The nanobody in this design covers a helical stretch of a bacterial DUF465 domain-containing protein. Alanines, leucines and a valine give that surface a hydrophobic character, with charged and polar side chains among them and a histidine and a tyrosine at one end.

The target sequence: MSIRYLAQELYQAERKVEHLEKELAALGTQPAAARVQLEADLLLAKKARQHYKALLDAKKSPPPWRTGFHS

The starting nanobody: QVQLQESGGGLVQAGGSLRLSCAASGNISNIIAMGWYRQAPGKERELVAGILSDGRIFYADSVKGRFTISRDNAKNTVYLQMNSLKPEDTAVYYCAVWQAIISGPFTSEKYWGQGTQVTVSS

All structures and binding outcomes here come from computation, not from measurement. Residues are numbered sequentially along each chain, with no antibody numbering scheme.

At the start, the binder's CDR2 loop covers the target from R35 to L43, CDR1 sits over L43, L44 and K47, and CDR3 reaches from L44 to Y52. Each mutant is made from the best design so far and compared with it.

## S53F and F106S

What happens if one serine becomes a phenylalanine and one phenylalanine a serine? Binder S53, in CDR2, only grazes target L43. F106, in CDR3, rests against target L44, K47, A48, H51 and Y52, and has a backbone hydrogen bond to Y52.

The mutant is expected to be a much weaker binder and is dropped. It cannot be placed reliably on the target. Stripping a well-packed hydrophobic side chain from position 106 is a plausible cause, though the added bulk at 53 may also matter.

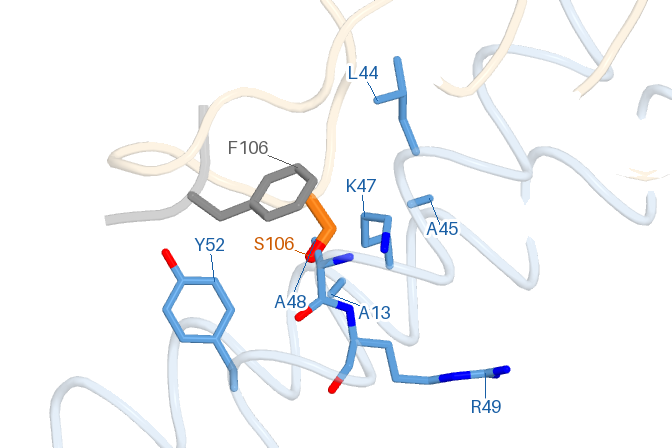
F106S laid onto the earlier design's pose, with the old side chain gray, the new one orange and target residues, including L44, A48 and Y52, blue. These views use one predicted model apiece and draw its polar contacts as dashes; some don't hold up in repeat predictions, and the text doesn't count them.

## L52E and Y59D

How does CDR2 respond to two acidic swaps? Binder L52 lies against target E39, A40 and L43, while Y59 just brushes target A32.

The pair is predicted to be severely damaging, and no dependable binding geometry emerges. A glutamate at 52 would put negative charge on a hydrophobic patch beside target E39, which probably repels it. The aspartate's share cannot be separated out.

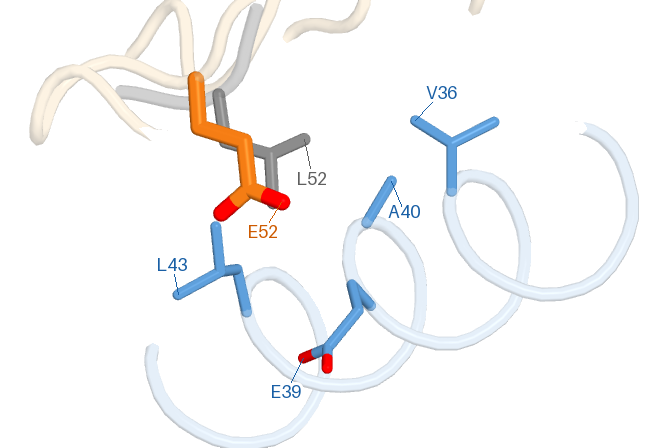
L52E laid onto the earlier design's pose, with target V36, E39, A40 and L43.

## A100T

What does threonine do at binder position 100? The alanine there, in CDR3, makes only faint contact with target L44 and K47.

The calculation disfavors the swap. T100 does settle against target L44, but binder R56 stops packing against target E39, and binder F106 loses its backbone hydrogen bond to target Y52. The branched side chain may gain its contact by nudging the rest of the interface out of place.

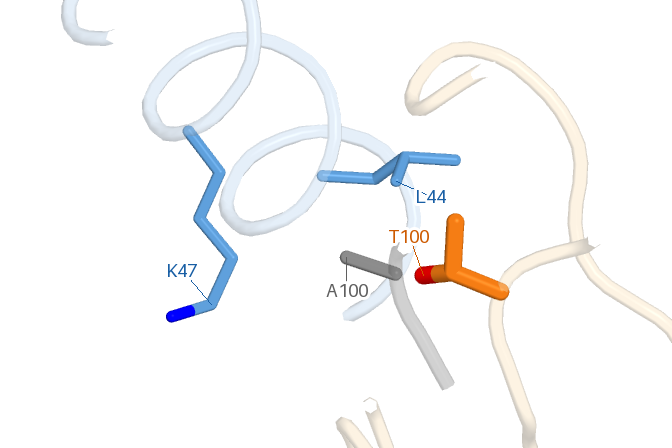
A100T beside target L44 and K47.

## Y59W and F106M

What about tryptophan at 59 with methionine at 106? Binder Y59 skims target A32, and F106 spans the target patch from L44 to Y52.

The swaps are predicted to be tolerated but bring no gain, so the starting design stays. W59 lightly touches target A33, while M106 keeps all of the phenylalanine's partners and its backbone hydrogen bond. This suggests that a hydrophobic side chain can serve at 106 without being aromatic.

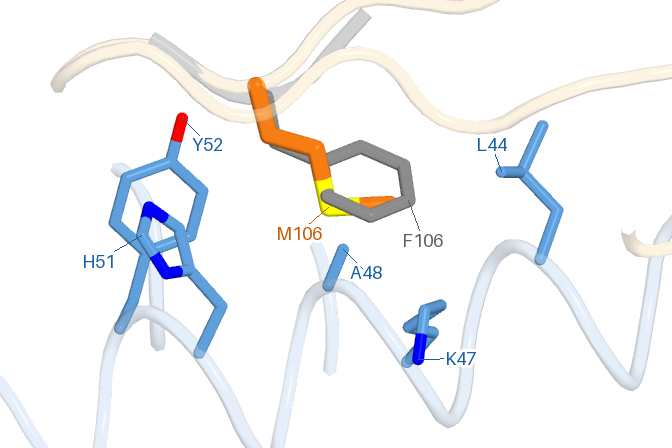
F106M with target L44, K47, A48, H51 and Y52.

## L52Y and R56F

How do two aromatic rings fare around target E39? Binder L52 contacts that glutamate along with target A40 and L43. R56, also in CDR2, leans on E39 and forms a salt bridge with it.

This mutant is strongly disfavored, and its position on the target is uncertain. Phenylalanine cannot replace the salt bridge, and tyrosine may be too large for the leucine's space. Either could explain the result.

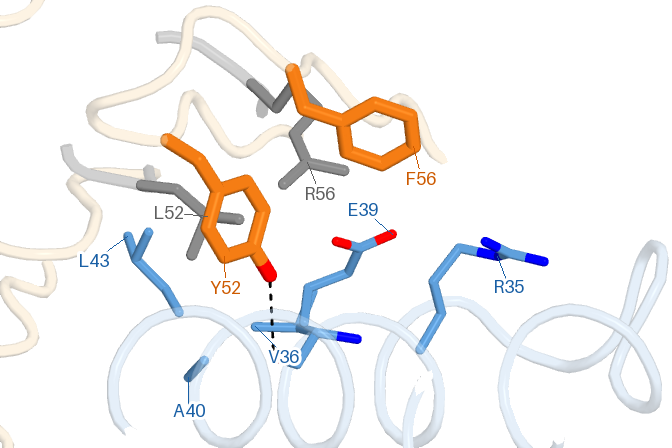
L52Y and R56F near target V36, E39, A40 and L43.

## L52F and S53Y

What if the rings go at 52 and 53, leaving R56 alone? Both original binder residues meet target L43, L52 closely and S53 marginally, and L52 also covers target E39 and A40.

The mutant is expected to be a weaker binder and is set aside. Its modelled placement is too uncertain to read contacts from. Two large neighboring side chains may crowd CDR2 against the helix, but neither swap can be blamed individually.

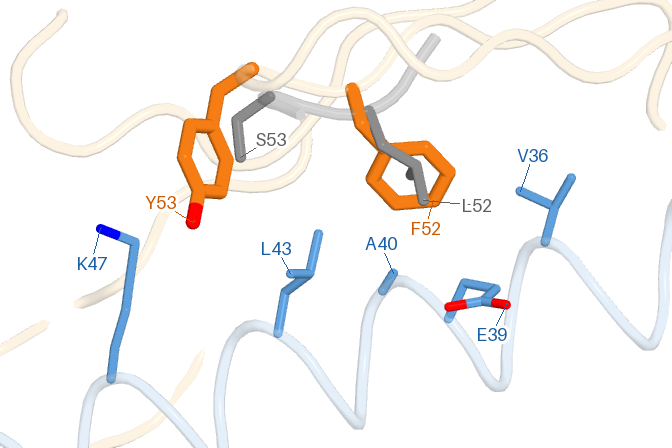
L52F and S53Y near target E39, A40, L43 and K47.

## F58Y

Does one added hydroxyl matter at binder position 58? The phenylalanine there, in CDR2, lies across target R35 and V36.

Predicted binding is about the same, and F58 is retained. Tyrosine keeps both partners and also reaches target E39, and binder G104 gains a backbone hydrogen bond to target Y52. However, binder I32, R56 and I102 lose their packing against target L44, E39 and H51, respectively. The gains and losses appear to cancel.

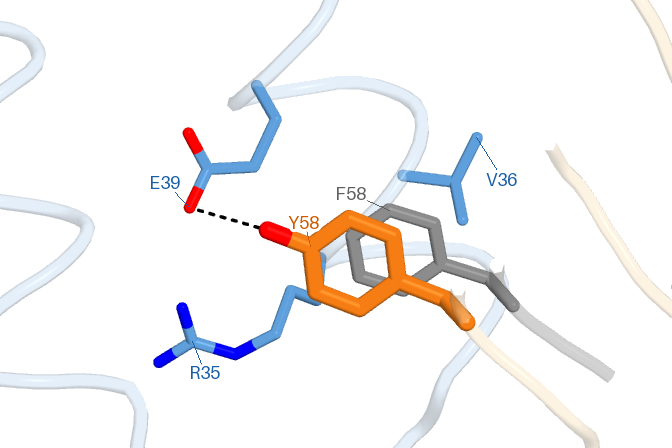
F58Y with target R35, V36 and E39.

## F58S and G104S

What follows from serine at both 58 and 104? Binder F58 covers target R35 and V36, and G104, in CDR3, makes a backbone hydrogen bond to target H51.

The calculation has no clear preference, so neither swap is kept. S58 only skims target A32, R35 and V36, and S104 has no lasting contact. The binder's I32 and S108 leave target L44, and its F106 loses the hydrogen bond to target Y52.

In exchange, binder I32 meets target A40, framework L47 meets target A32, and binder Y59 forms a backbone hydrogen bond to target Q30. These contacts toward the start of the helix may offset the losses.

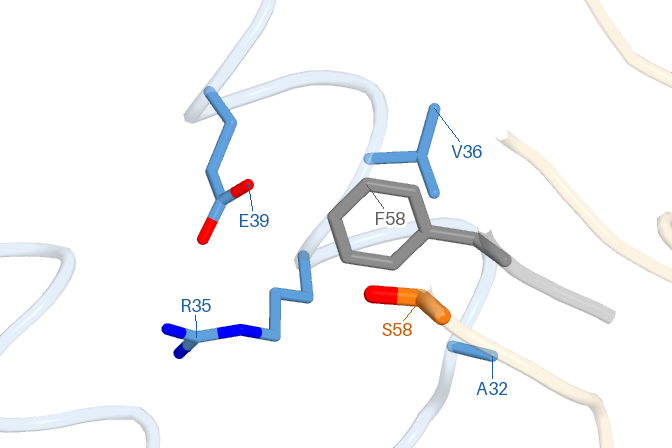
F58S with target A32, R35, V36 and E39.

## I32F and F58W

What does enlarging two hydrophobic contacts do? Binder I32, in CDR1, sits against target L43, L44 and K47, and F58 against target R35 and V36.

The result is expected to be a far weaker binder, with no trustworthy bound arrangement. Both positions already touch the helix, so a larger ring at either could hold the two surfaces apart.

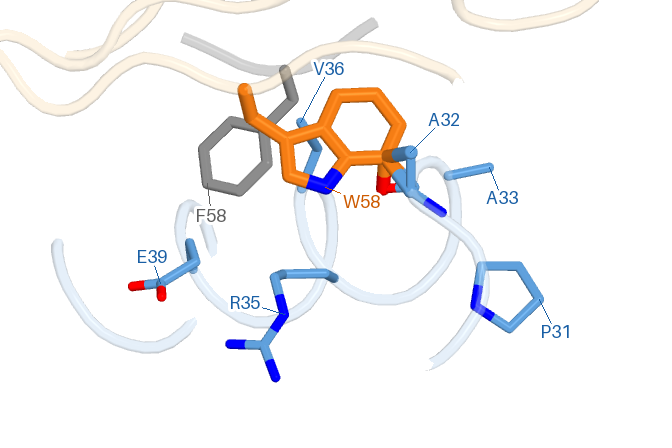
F58W near target A32, R35, V36 and E39.

## F106V

How does valine compare with phenylalanine at 106? The binder's ring contacts target L44, K47, A48, H51 and Y52.

The swap is predicted to be advantageous, and this mutant becomes the best design so far. V106 gives up target L44 and K47 but keeps A48, H51 and Y52, including the backbone hydrogen bond. Binder I32 trades target K47 for A40, and binder L47 picks up target A32. A compact hydrophobic side chain may let the whole nanobody seat more comfortably, even though it touches less of the target itself.

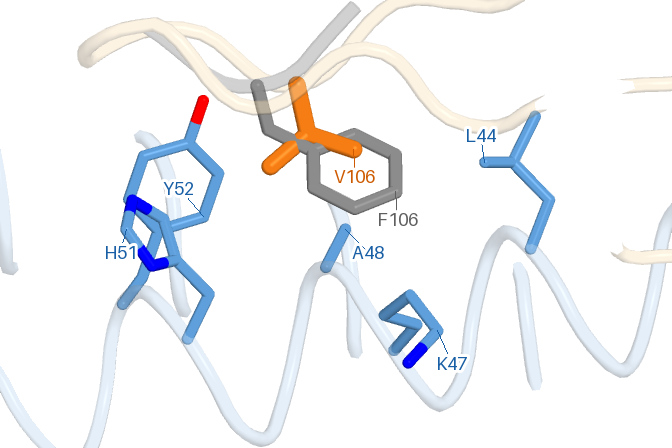
F106V with target L44, K47, A48, H51 and Y52.

## L52A and F58L

With V106 in place, what comes of shrinking two CDR2 side chains? In this design binder L52 rests on target L43, and F58 on target R35 and V36.

The combination is predicted to be highly damaging and yields no reliable complex. Lost hydrophobic packing is the likely reason, although this mutant alone cannot say which swap matters more.

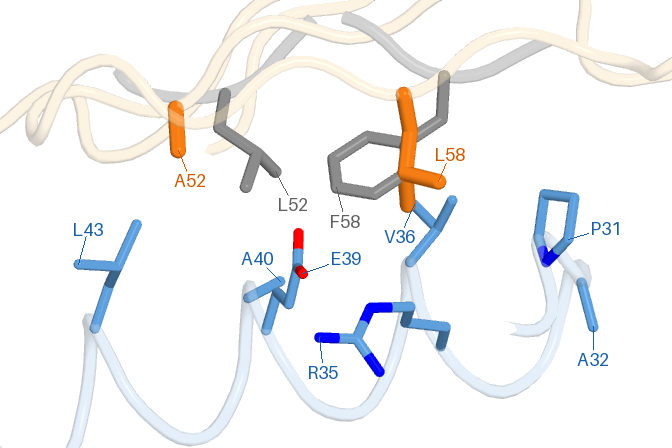
F58L and L52A near target R35, V36, E39, A40 and L43.

## F58L

What does F58L do by itself? It replaces the binder ring lying over target R35 and V36.

The mutant is expected to be a weaker binder, so F58 stays. Leucine reaches the same target residues, and binder N30, in CDR1, even gains a hydrogen bond to target K47. The contacts do not explain the decline.

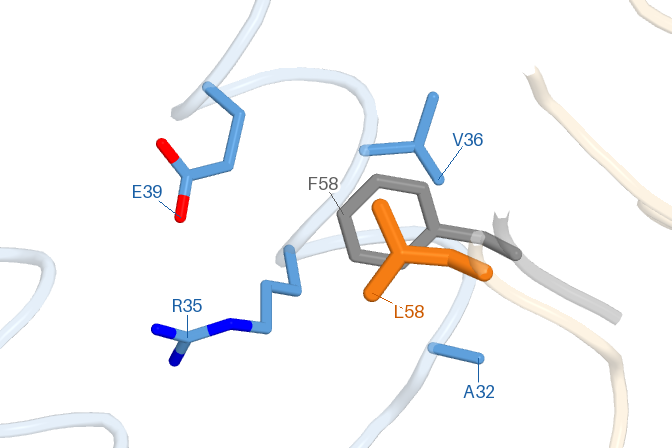
F58L with target A32, R35, V36 and E39.

## L52A

And what does L52A do by itself? It cuts the binder side chain resting on target L43 down to a methyl group.

The calculation strongly disfavors it, and the nanobody no longer has a well-defined position. This swap is enough to cause a large drop without F58L. Since acidic and aromatic replacements also fared poorly, albeit alongside other swaps, the site seems to suit a medium-sized aliphatic side chain.

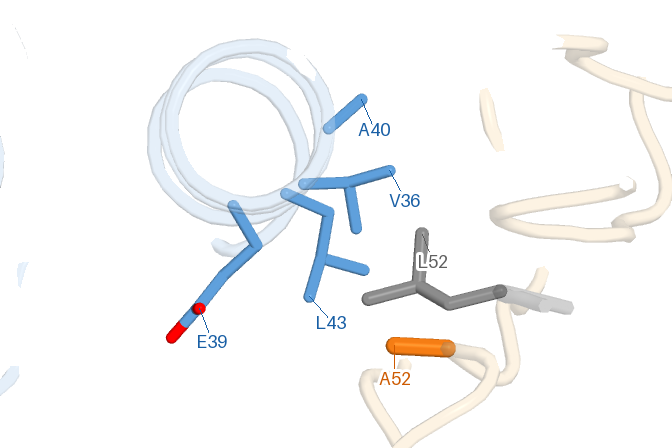
L52A with target V36, E39, A40 and L43.

## A33L and W98R

What happens with leucine at 33 and arginine at 98? The binder's A33, in CDR1, has no persistent target contact, and its W98, in CDR3, only grazes target Q37.

This mutant is expected to be a stronger binder and takes over as the best design so far. L33 meets target V36. R98 hydrogen bonds to target Q37, lies along A40 and forms a salt bridge with D41. Arginine plausibly fits because its hydrocarbon stem can cover the alanine while its charged tip reaches polar partners, though the two swaps cannot be credited separately.

Elsewhere, binder framework residue Y37 gains a hydrogen bond to target Q37, binder L52 reaches target V36, and binder G104 gains a backbone hydrogen bond to target Y52. Binder I32 releases target L43 and L44, and binder L47 releases target V36.

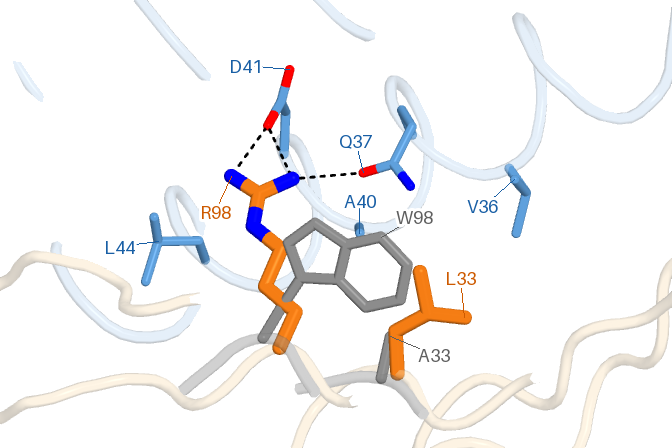
W98R and A33L with target V36, Q37, A40, D41 and L44.

## Y59W and V106T

How does tryptophan at 59 combine with threonine at 106? Binder Y59 is in glancing contact with target A32, and V106 now sits against target A48 and H51.

The pair is disfavored and is not carried forward. W59 remains peripheral. T106 touches target L44 and A48 but no longer H51, and binder S108 loses target L44. Threonine resembles valine in shape, so its polarity is a reasonable suspect, especially as Y59W appeared earlier in a tolerated mutant. Neither swap is tested alone, however.

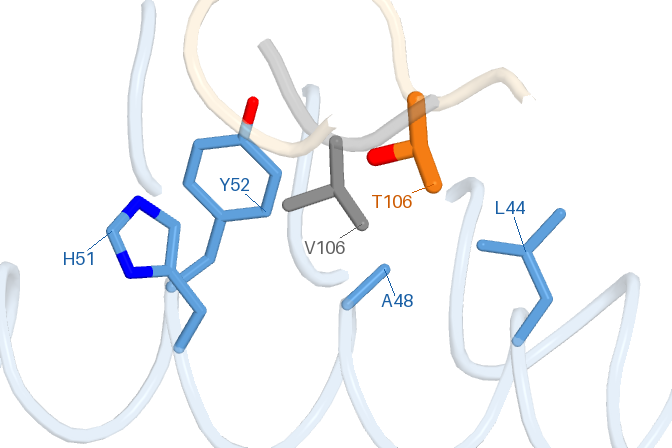
V106T with target L44, A48, H51 and Y52.

## P105R

What does arginine do in place of the CDR3 proline? Binder P105 makes only slight contact with target Y52.

The swap is predicted to be tolerated with no real change, and proline stays. R105 forms a salt bridge with target E9, while the backbone hydrogen bond to target Y52 passes from binder G104 to V106. A salt bridge at the rim may earn little because water competes for both charges, and losing proline may loosen the loop.

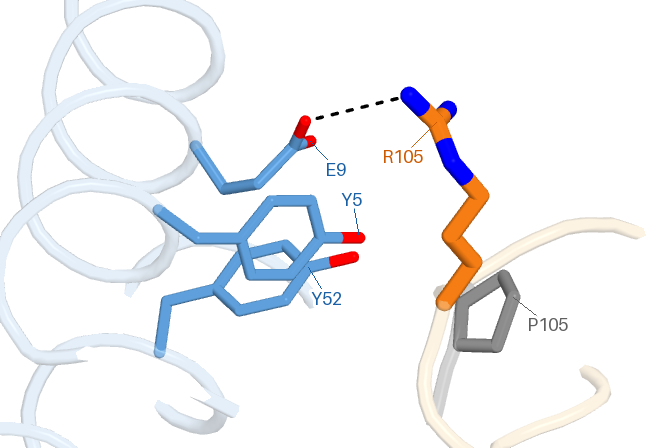
P105R with target Y5, E9 and Y52.

## The resulting design

The best design overall carries A33L, W98R and F106V. It is expected to be a much stronger binder than the starting nanobody, and its interface is modelled with confidence.

Its sequence: QVQLQESGGGLVQAGGSLRLSCAASGNISNIILMGWYRQAPGKERELVAGILSDGRIFYADSVKGRFTISRDNAKNTVYLQMNSLKPEDTAVYYCAVRQAIISGPVTSEKYWGQGTQVTVSS

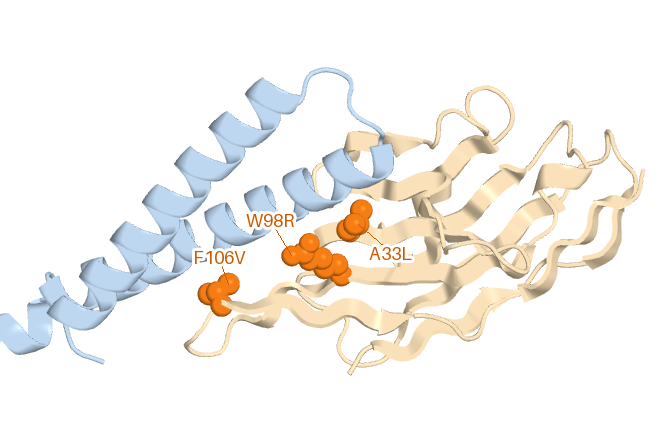
The whole final complex, with the target pale blue, the binder pale orange and the side chains changed by A33L, W98R and F106V as orange spheres.

## What this target wants

The predictions favor moderately sized hydrophobic side chains along the helix. The clearest case is binder L52, which covers target V36, E39, A40 and L43 in the final design. At binder position 106, against target A48 and H51, valine is preferred to phenylalanine. Binder position 58, over target R35 and V36, follows no simple rule: phenylalanine and tyrosine both serve, leucine is disfavored, and serine is tolerated alongside G104S.

The favored design also pairs the helix's acidic residues with arginines, binder R56 with target E39 and binder R98 with target D41. The support for R98 is shared with binder L33, which covers target V36.

The predictions argue against shrinking binder L52 or putting threonine at 100. With less certainty, because the swaps came in pairs, they also argue against charge or rings at 52, polar side chains at 106, removing R56, and enlarging 32 and 58 together. An added contact, even a salt bridge, is not enough by itself to improve predicted binding.